Side-chain swaps in a minibinder for V-type ATP synthase subunit F

The target is V-type ATP synthase subunit F from Desulfurococcales.

Target sequence: MTAIKEEKVLVIGDPAICLIGAAAGSDFYIFRDNCEELLNYIRENIGIYGVYIVSRNVINKCKDISSELNKLDALIVIIDSPETLKKIKPKEYYEELMMKYVGMKINL

Starting binder sequence: SLRILAALFAFRIENGGDIDIDDFIEHVLELVEDNPEDRKKVIKQLKKFDEETGDGDAEEFIEELQ

Folding the sequences together gives this model.
């Protein structure tokens, strides 16, 4: 294969974030404020996903999720609130992450 | 793919965290244009989303993709 390798992605967050994931053809997990349930889901699916996209509020609410995700051999991308992200350039942020972890330049 | 996800998340940020459904559908259609495998995968995940939420928020997406 001469094309870019596709990694399976899991999007974890509220329904609005998960809708974005679904519209991109990604797997998703709708967080319902149950940290133990999410932790069990992550543990049950170790090895399936190469990229996790997780909303900041999940990380803030569930301190063990950050620790568990850091144990995985996967790229972890944390999505900040829209208000926080207005202080940075979102396209440049995601492009830098892709370059750093996948070795790939993308045009958004 | 990751490129599609990055583009859709950037689109979300540019709209202040709210998504105009018609503009969002248009972007998805452009990203999966002429790729039946991508379209089928998106339809599958959107149907799963509607099943889990019970709200039918993705119903318009599914209709436009079919």
């Amino acid at each position: 294969m001469t094309a870019i390798k596709e990694e399976k992605v899991l999007v974890i967050g509220d329904p609005a974030i998960c809708l974005i994931g679904a519209a991109a053809g990604s797997d998703f997990y709708i967080f319902r404020d149950n940290c133990e349930e999410l932790l069990n889901y992550i543990r049950e699916n170790i090895g399936i996903y190469g990229v996790y996209i997780v909303s900041r509020n999940v990380i803030n609410k569930c301190k063990d999720i950050s620790s568990e995700l850091n144990k995985l051999d996967a790229l972890i991308v944390i999505i900040d609130s829209p208000e926080t992200l207005k202080k940075i350039k979102p396209k440049e942020y995601y492009e830098e992450l892709m370059m750093k972890y996948v070795g790939m330049k993308i045009n958004l | 793919s990751l490129r599609i996800l990055a583009a859709l998340f950037a689109f979300r940020i540019e709209n202040g965290g709210d998504i105009d459904i018609d503009d969002f559908i248009e972007h998805v259609l452009e990203l999966v244009e002429d790729n039946p495998e991508d379209r089928k995968k998106v339809i599958k995940q959107l149907k799963k989303f509607d099943e889990e939420t019970g709200d039918g928020d993705a119903e318009e997406f599914i209709e436009e993709l079919q």

All structures and binding outcomes described here come from computation, and none has been measured.

The first variant makes the swaps L8E and L46M in the starting binder, which serves as the reference until a variant improves on it. Binder L8, in helix 1, lies against target A23 and A24, and L46, in helix 3, against target A22 and A23. Predicted binding is reduced. M46 adds target L19, but E8 finds no steady partner and the binder shifts position. A charge probably suits the alanine surface poorly, although the swaps are not separated.

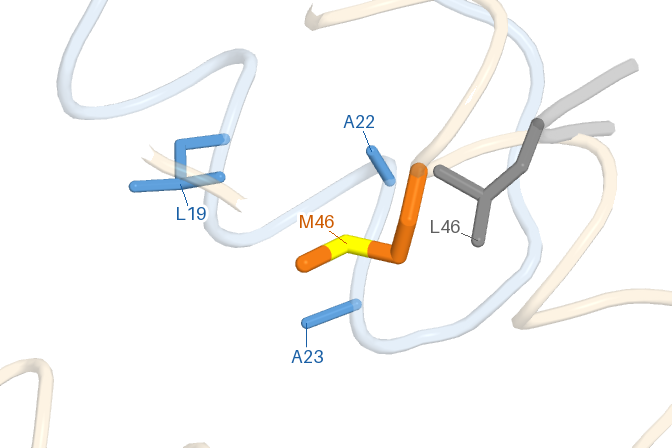
Binder swap L46M near target L19, A22 and A23, with the old side chain gray, the new one orange and target residues blue, as in all close-ups. Dashes in these pictures mark polar contacts in a single prediction; the description keeps to bonds found in a majority of the models.

I13V shortens a helix 1 side chain that rests on target L85 and P90. Predicted binding is essentially unchanged, and the swap is not kept. Valine reaches the same residues, so the missing carbon appears to matter little.

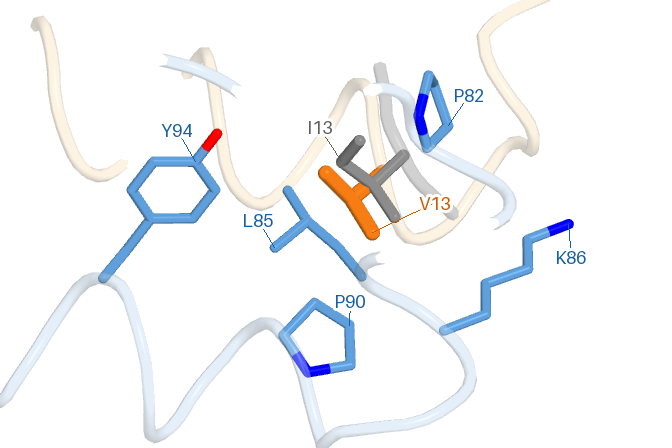
Binder swap I13V near target L85, P90 and Y94.

R12Y replaces a helix 1 arginine that contacts target I20. Predicted affinity rises, and this variant becomes the reference. Y12 covers target I17 and L85 as well as I20, and binder D18 gains a salt bridge to target K86. An aromatic ring likely fits this hydrophobic patch better than a flexible, charged chain.

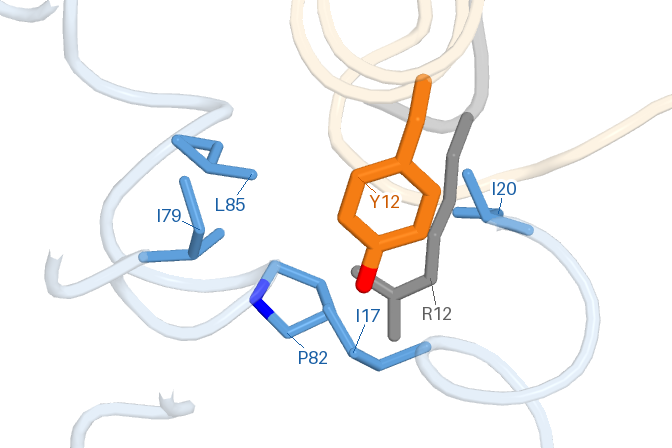
Binder swap R12Y near target I17, I20 and L85.

A7E changes a helix 1 alanine that only grazes target Y94. Predicted affinity stays about level, and the reference stands. The glutamate is just as peripheral, which may explain the tolerance. The salt bridge from binder D18 disappears without an evident cost.

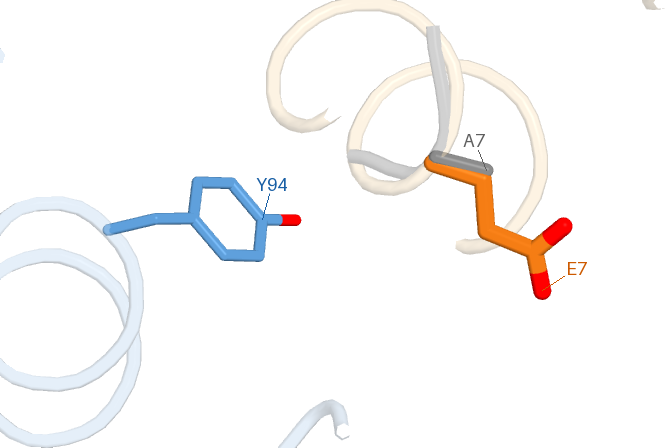
Binder swap A7E near target Y94.

The next variant combines D23A, V42T and L46W. Binder D23, in helix 2, has no lasting contact with the target. In helix 3, V42 sits on target A23 and A24, and L46 on target A22 and A23. The variant is predicted to bind better, and all three swaps enter the reference. T42 hydrogen-bonds to the backbone of target A23, W46 spans target L19 and A23, and the new alanine stays off the interface. Binder F24 and F49 also gain target L19 and A22, respectively. Both the hydrogen bond and the broader packing could contribute, and this comparison cannot divide the credit.

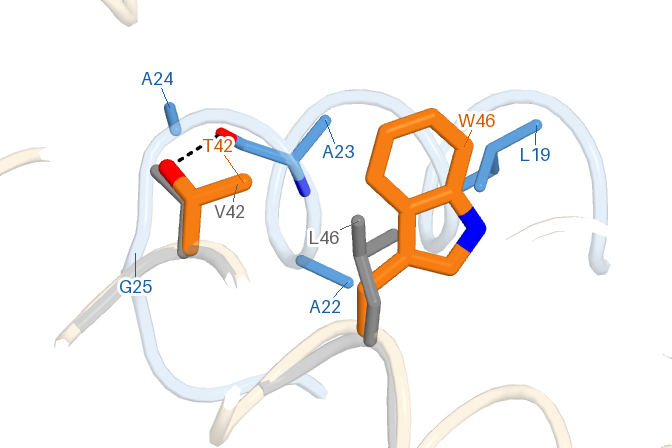
Binder swaps V42T and L46W near target L19, A22, A23 and A24.

W46L and T53Y are made together in helix 3, where W46 covers target L19 and A23 and T53 brushes target I30. The result is a poorer predicted binder and is set aside. Y53 reaches target P15 and I30, while L46 trades target L19 for A22, and binder F49 loses target A22. Thinner packing around position 46 is one possible cause, but the tyrosine may also carry a cost.

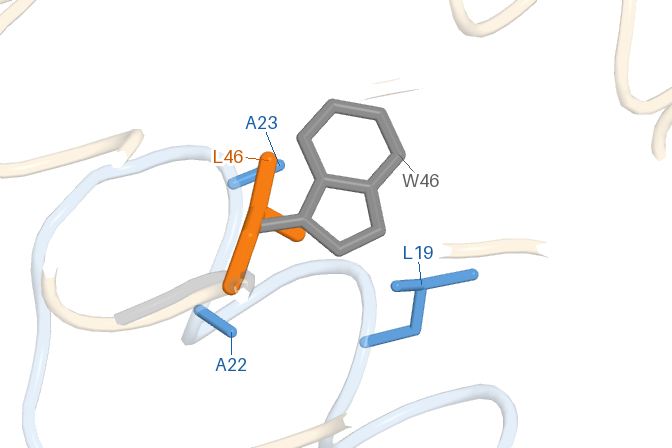
Binder swap W46L near target L19, A22 and A23.

Another variant pairs A7E with T53Y, at positions that lightly touch target Y94 and I30, respectively. Predicted affinity falls, so neither swap is kept. E7 now meets target L108, Y53 again lies on target P15 and I30, and binder F49 again loses target A22. Because A7E alone was neutral in an earlier reference, the tyrosine is the likelier cause, perhaps by disturbing the nearby F49.

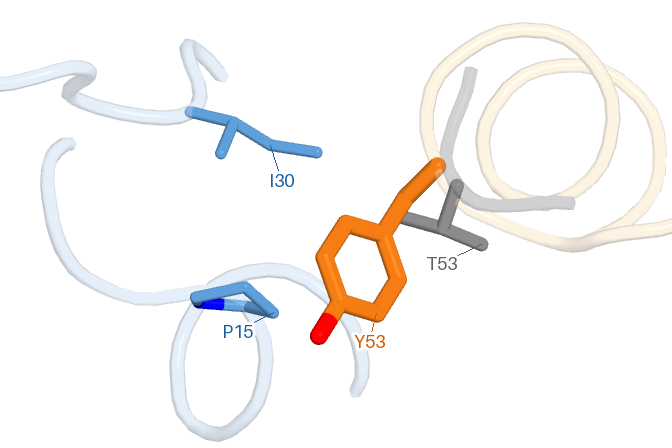
Binder swap T53Y near target P15 and I30.

L2I and T53V alter two marginal positions: L2, in the binder's N-terminal loop, skims target E6 and V9, and T53 skims target I30. Predicted binding is reduced, and the reference is retained. I2 lies loosely by target V9 and M104, and V53 remains at the edge of target I30. These faint contacts do not explain the loss.

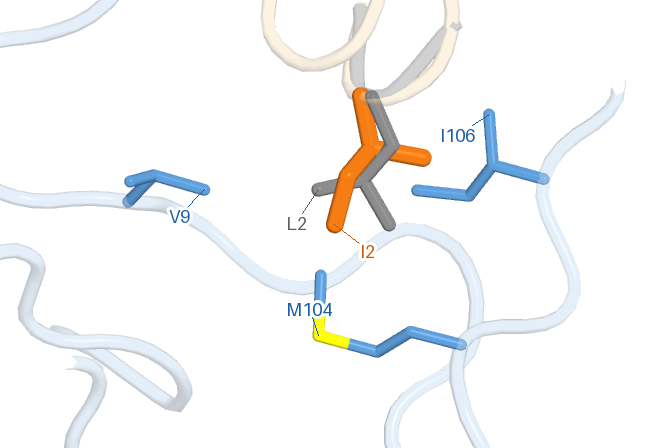
Binder swap L2I near target V9 and M104.

I13E puts a charge where isoleucine contacts target L85, P90, Y93 and Y94. Predicted binding is about the same, and the swap is not adopted. E13 keeps target L85, P90 and Y94 and hydrogen-bonds to that tyrosine, while binder Y12 loses target L85. The new bond may offset the poorer hydrophobic packing.

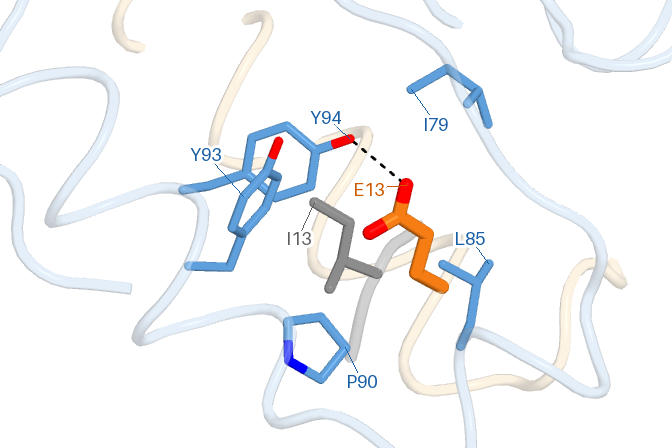
Binder swap I13E near target L85, P90, Y93 and Y94.

L5E and K41Q are combined next. Binder L5, in helix 1, contacts target V9, A24 and I53, while K41, in helix 3, scarcely reaches target G25. Predicted binding is improved, and the pair is carried into the reference. E5 keeps target V9 and A24 and hydrogen-bonds to target S26, and Q41 settles on target G25 and bonds to its backbone. Both swaps plausibly satisfy polar groups on the same target loop, though neither is tested alone.

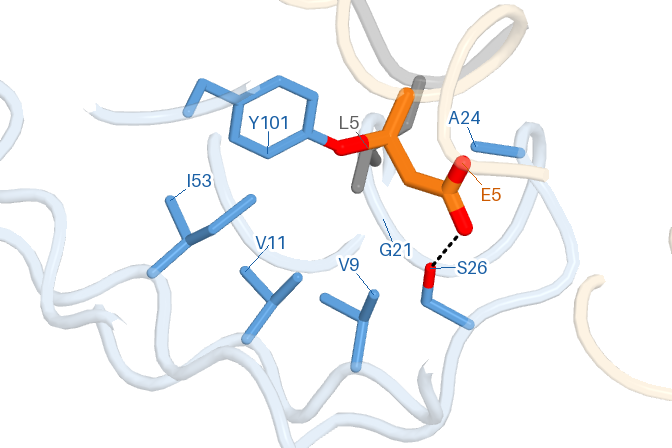
Binder swap L5E near target V9, A24, S26 and I53.

W46L is then made by itself, replacing the ring that lies over target L19 and A23. This swap is expected to reduce affinity, so tryptophan stays. Leucine contacts target A22 and A23 but misses L19, and binder F24 and F49 lose the contacts they gained when W46 arrived. The large ring therefore seems both to cover the target helix and to support its aromatic neighbors.

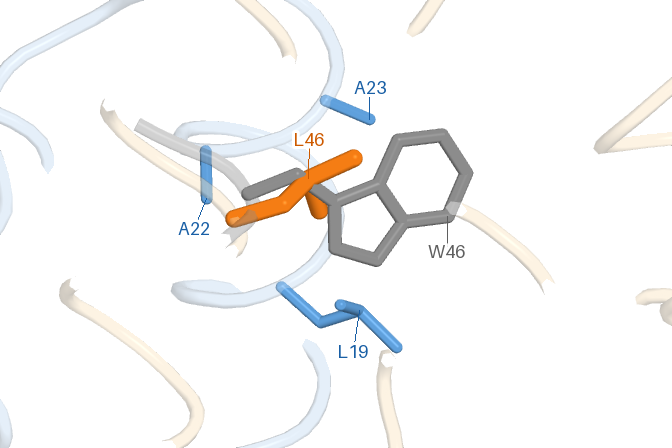
Binder swap W46L near target L19, A22 and A23.

L2Q and F9L change two hydrophobic positions. Binder L2 now rests on target V51 and Y101, and F9, in helix 1, sits among target V11, I17, I20, I53 and I79. Predicted affinity falls sharply, and the variant is dropped. Q2 makes only glancing contact with target K5, E7 and I106, and L9 retains just target I53 and I79. An underfilled pocket at position 9 is a likely cause, with the loss of packing at position 2 possibly adding to it.

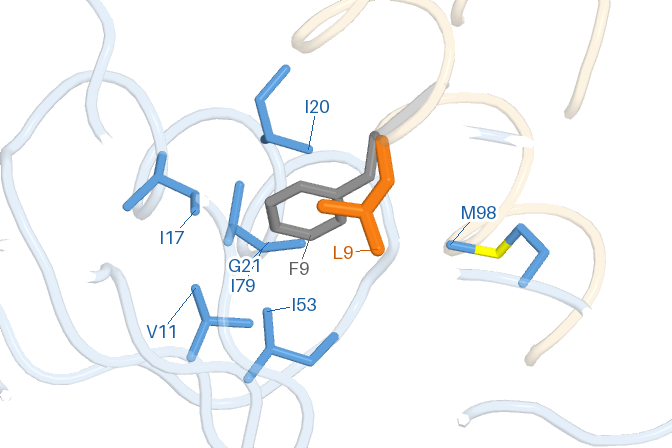
Binder swap F9L near target V11, I17, I20, I53 and I79.

L8R and Y12Q both fall in helix 1, where L8 covers target A23 and A24 and Y12 contacts target I20, I79 and L85. The variant is predicted to bind far worse and is not kept. No reliable bound arrangement emerges, so new contacts cannot be assigned. Placing two polar side chains against a nonpolar surface probably undermines the interface.

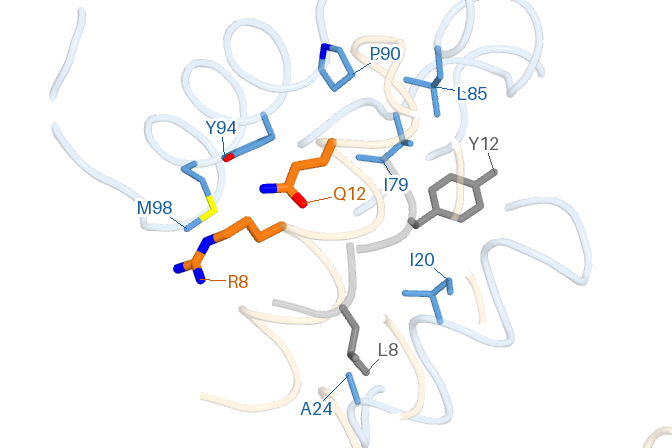
Binder swaps Y12Q and L8R, laid onto the earlier design's pose, near target I20, A24, I79 and L85.

W46G removes the side chain that spans target L19 and A23. Predicted binding is reduced, and W46 remains in the reference. Glycine only grazes target A22. As with leucine, the lost coverage of target L19 is a plausible reason, and glycine may also loosen helix 3.

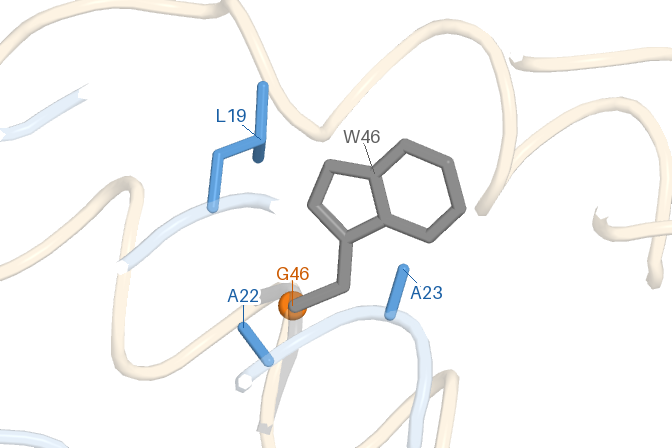
Binder swap W46G near target L19, A22 and A23.

A further variant carries L2Y, L8M and V28A. Binder L2 contacts target V51 and Y101, L8 contacts target A23 and A24, and V28, in helix 2, just reaches target A23. It is a much poorer predicted binder and is discarded. Y2 lies against target E7, V51, V102 and M104 and bonds to the backbone of V102, while A28 remains marginal. M8 keeps only target A24, and binder E5 loses its hydrogen bond to target S26. These losses may outweigh the tyrosine's gains, but no single swap can be blamed.

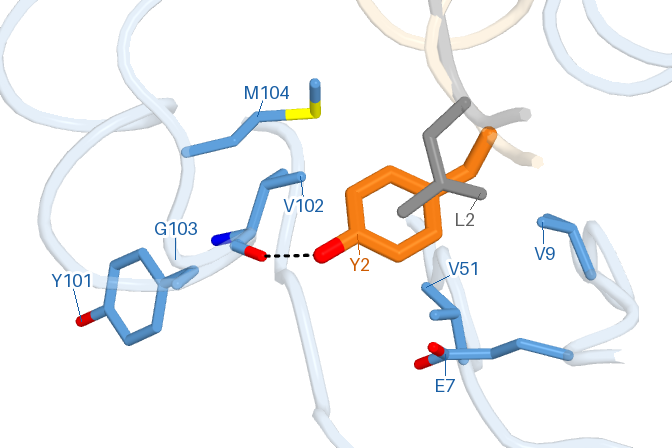
Binder swap L2Y near target E7, V51, V102 and M104.

Y12L and I13Q change adjacent helix 1 residues, with Y12 on target I20, I79 and L85 and I13 on target L85, Y93 and Y94. Predicted affinity drops steeply, leaving the reference in place. L12 reaches only target I20. Q13 contacts target P90, K91 and Y94 and bonds to the backbone of Y94, but neither residue now covers target L85. Since position 13 tolerated valine and glutamate, losing the ring at 12 is the more probable cause.

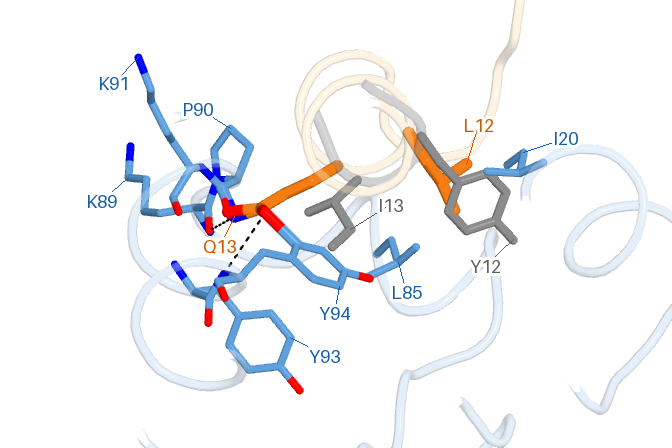
Binder swaps I13Q and Y12L near target I20, L85, P90, K91 and Y94.

L8Q, E14F and Q45Y are introduced together. Binder L8 lies on target A23 and A24, and E14, also in helix 1, brushes target P90 and Y94. Q45, in helix 3, contacts target A22, G25 and S26 and hydrogen-bonds to the backbone of S26. Predicted binding is greatly reduced, and the swaps are not kept. The binder cannot be placed with confidence. Losing the leucine's packing or the glutamine's hydrogen bond could be responsible, and the effect of F14 is unknown.

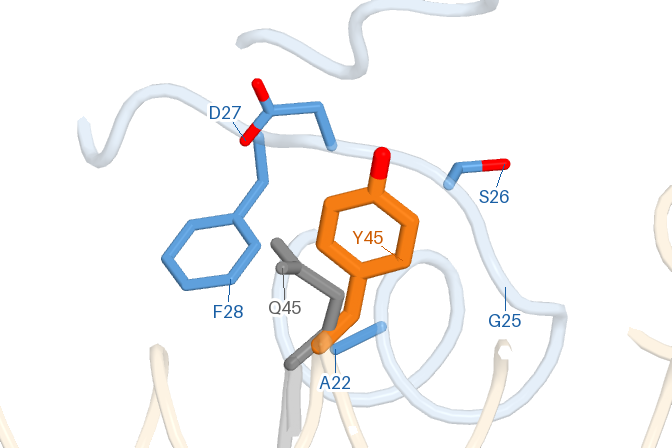
Binder swap Q45Y near target A22, G25 and S26.

The best design is the reference carrying L5E, R12Y, D23A, K41Q, V42T and L46W. It is predicted to bind far better than the starting binder, with a confidently modelled interface.

Final binder sequence: SLRIEAALFAFYIENGGDIDIDAFIEHVLELVEDNPEDRKQTIKQWKKFDEETGDGDAEEFIEELQ

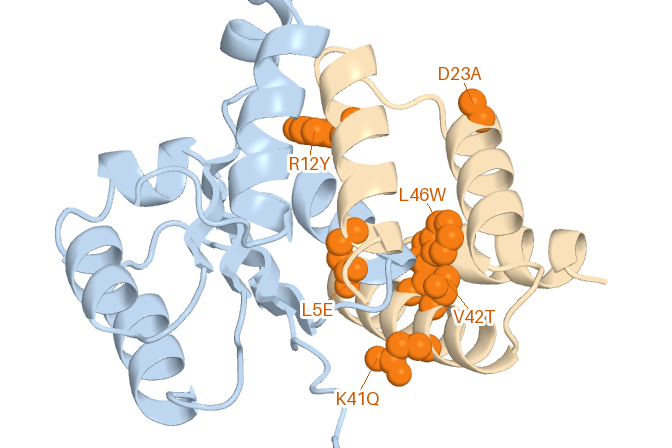
The whole final complex, with the target pale blue, the binder pale orange and side chains that differ from the start shown as orange spheres.

For this target, the predictions favor large aromatic side chains on its hydrophobic surfaces. The clearest evidence is for binder Y12 against target I20, I79 and L85, and binder W46 over target L19 and A23, each supported by single swaps. Binder F9 appears to anchor the pocket lined by target V11, I17, I20, I53 and I79. Binder F24 and F49 extend the packing around target L19, although neither was varied. Leucine is the favored choice at binder positions 2 and 8, with the caveat that every unfavorable replacement there came with other swaps.

Beside this core, the predictions favor hydrogen-bonding side chains at binder positions 5, 41, 42 and 45, directed at target S26 and the backbone of target A23 and G25. Binder positions 7 and 13 tolerate some change without predicted gain. The predictions argue against smaller side chains at binder positions 9, 12 and 46, polar ones at 8, and tyrosine at 53, where added contact does not bring better predicted binding.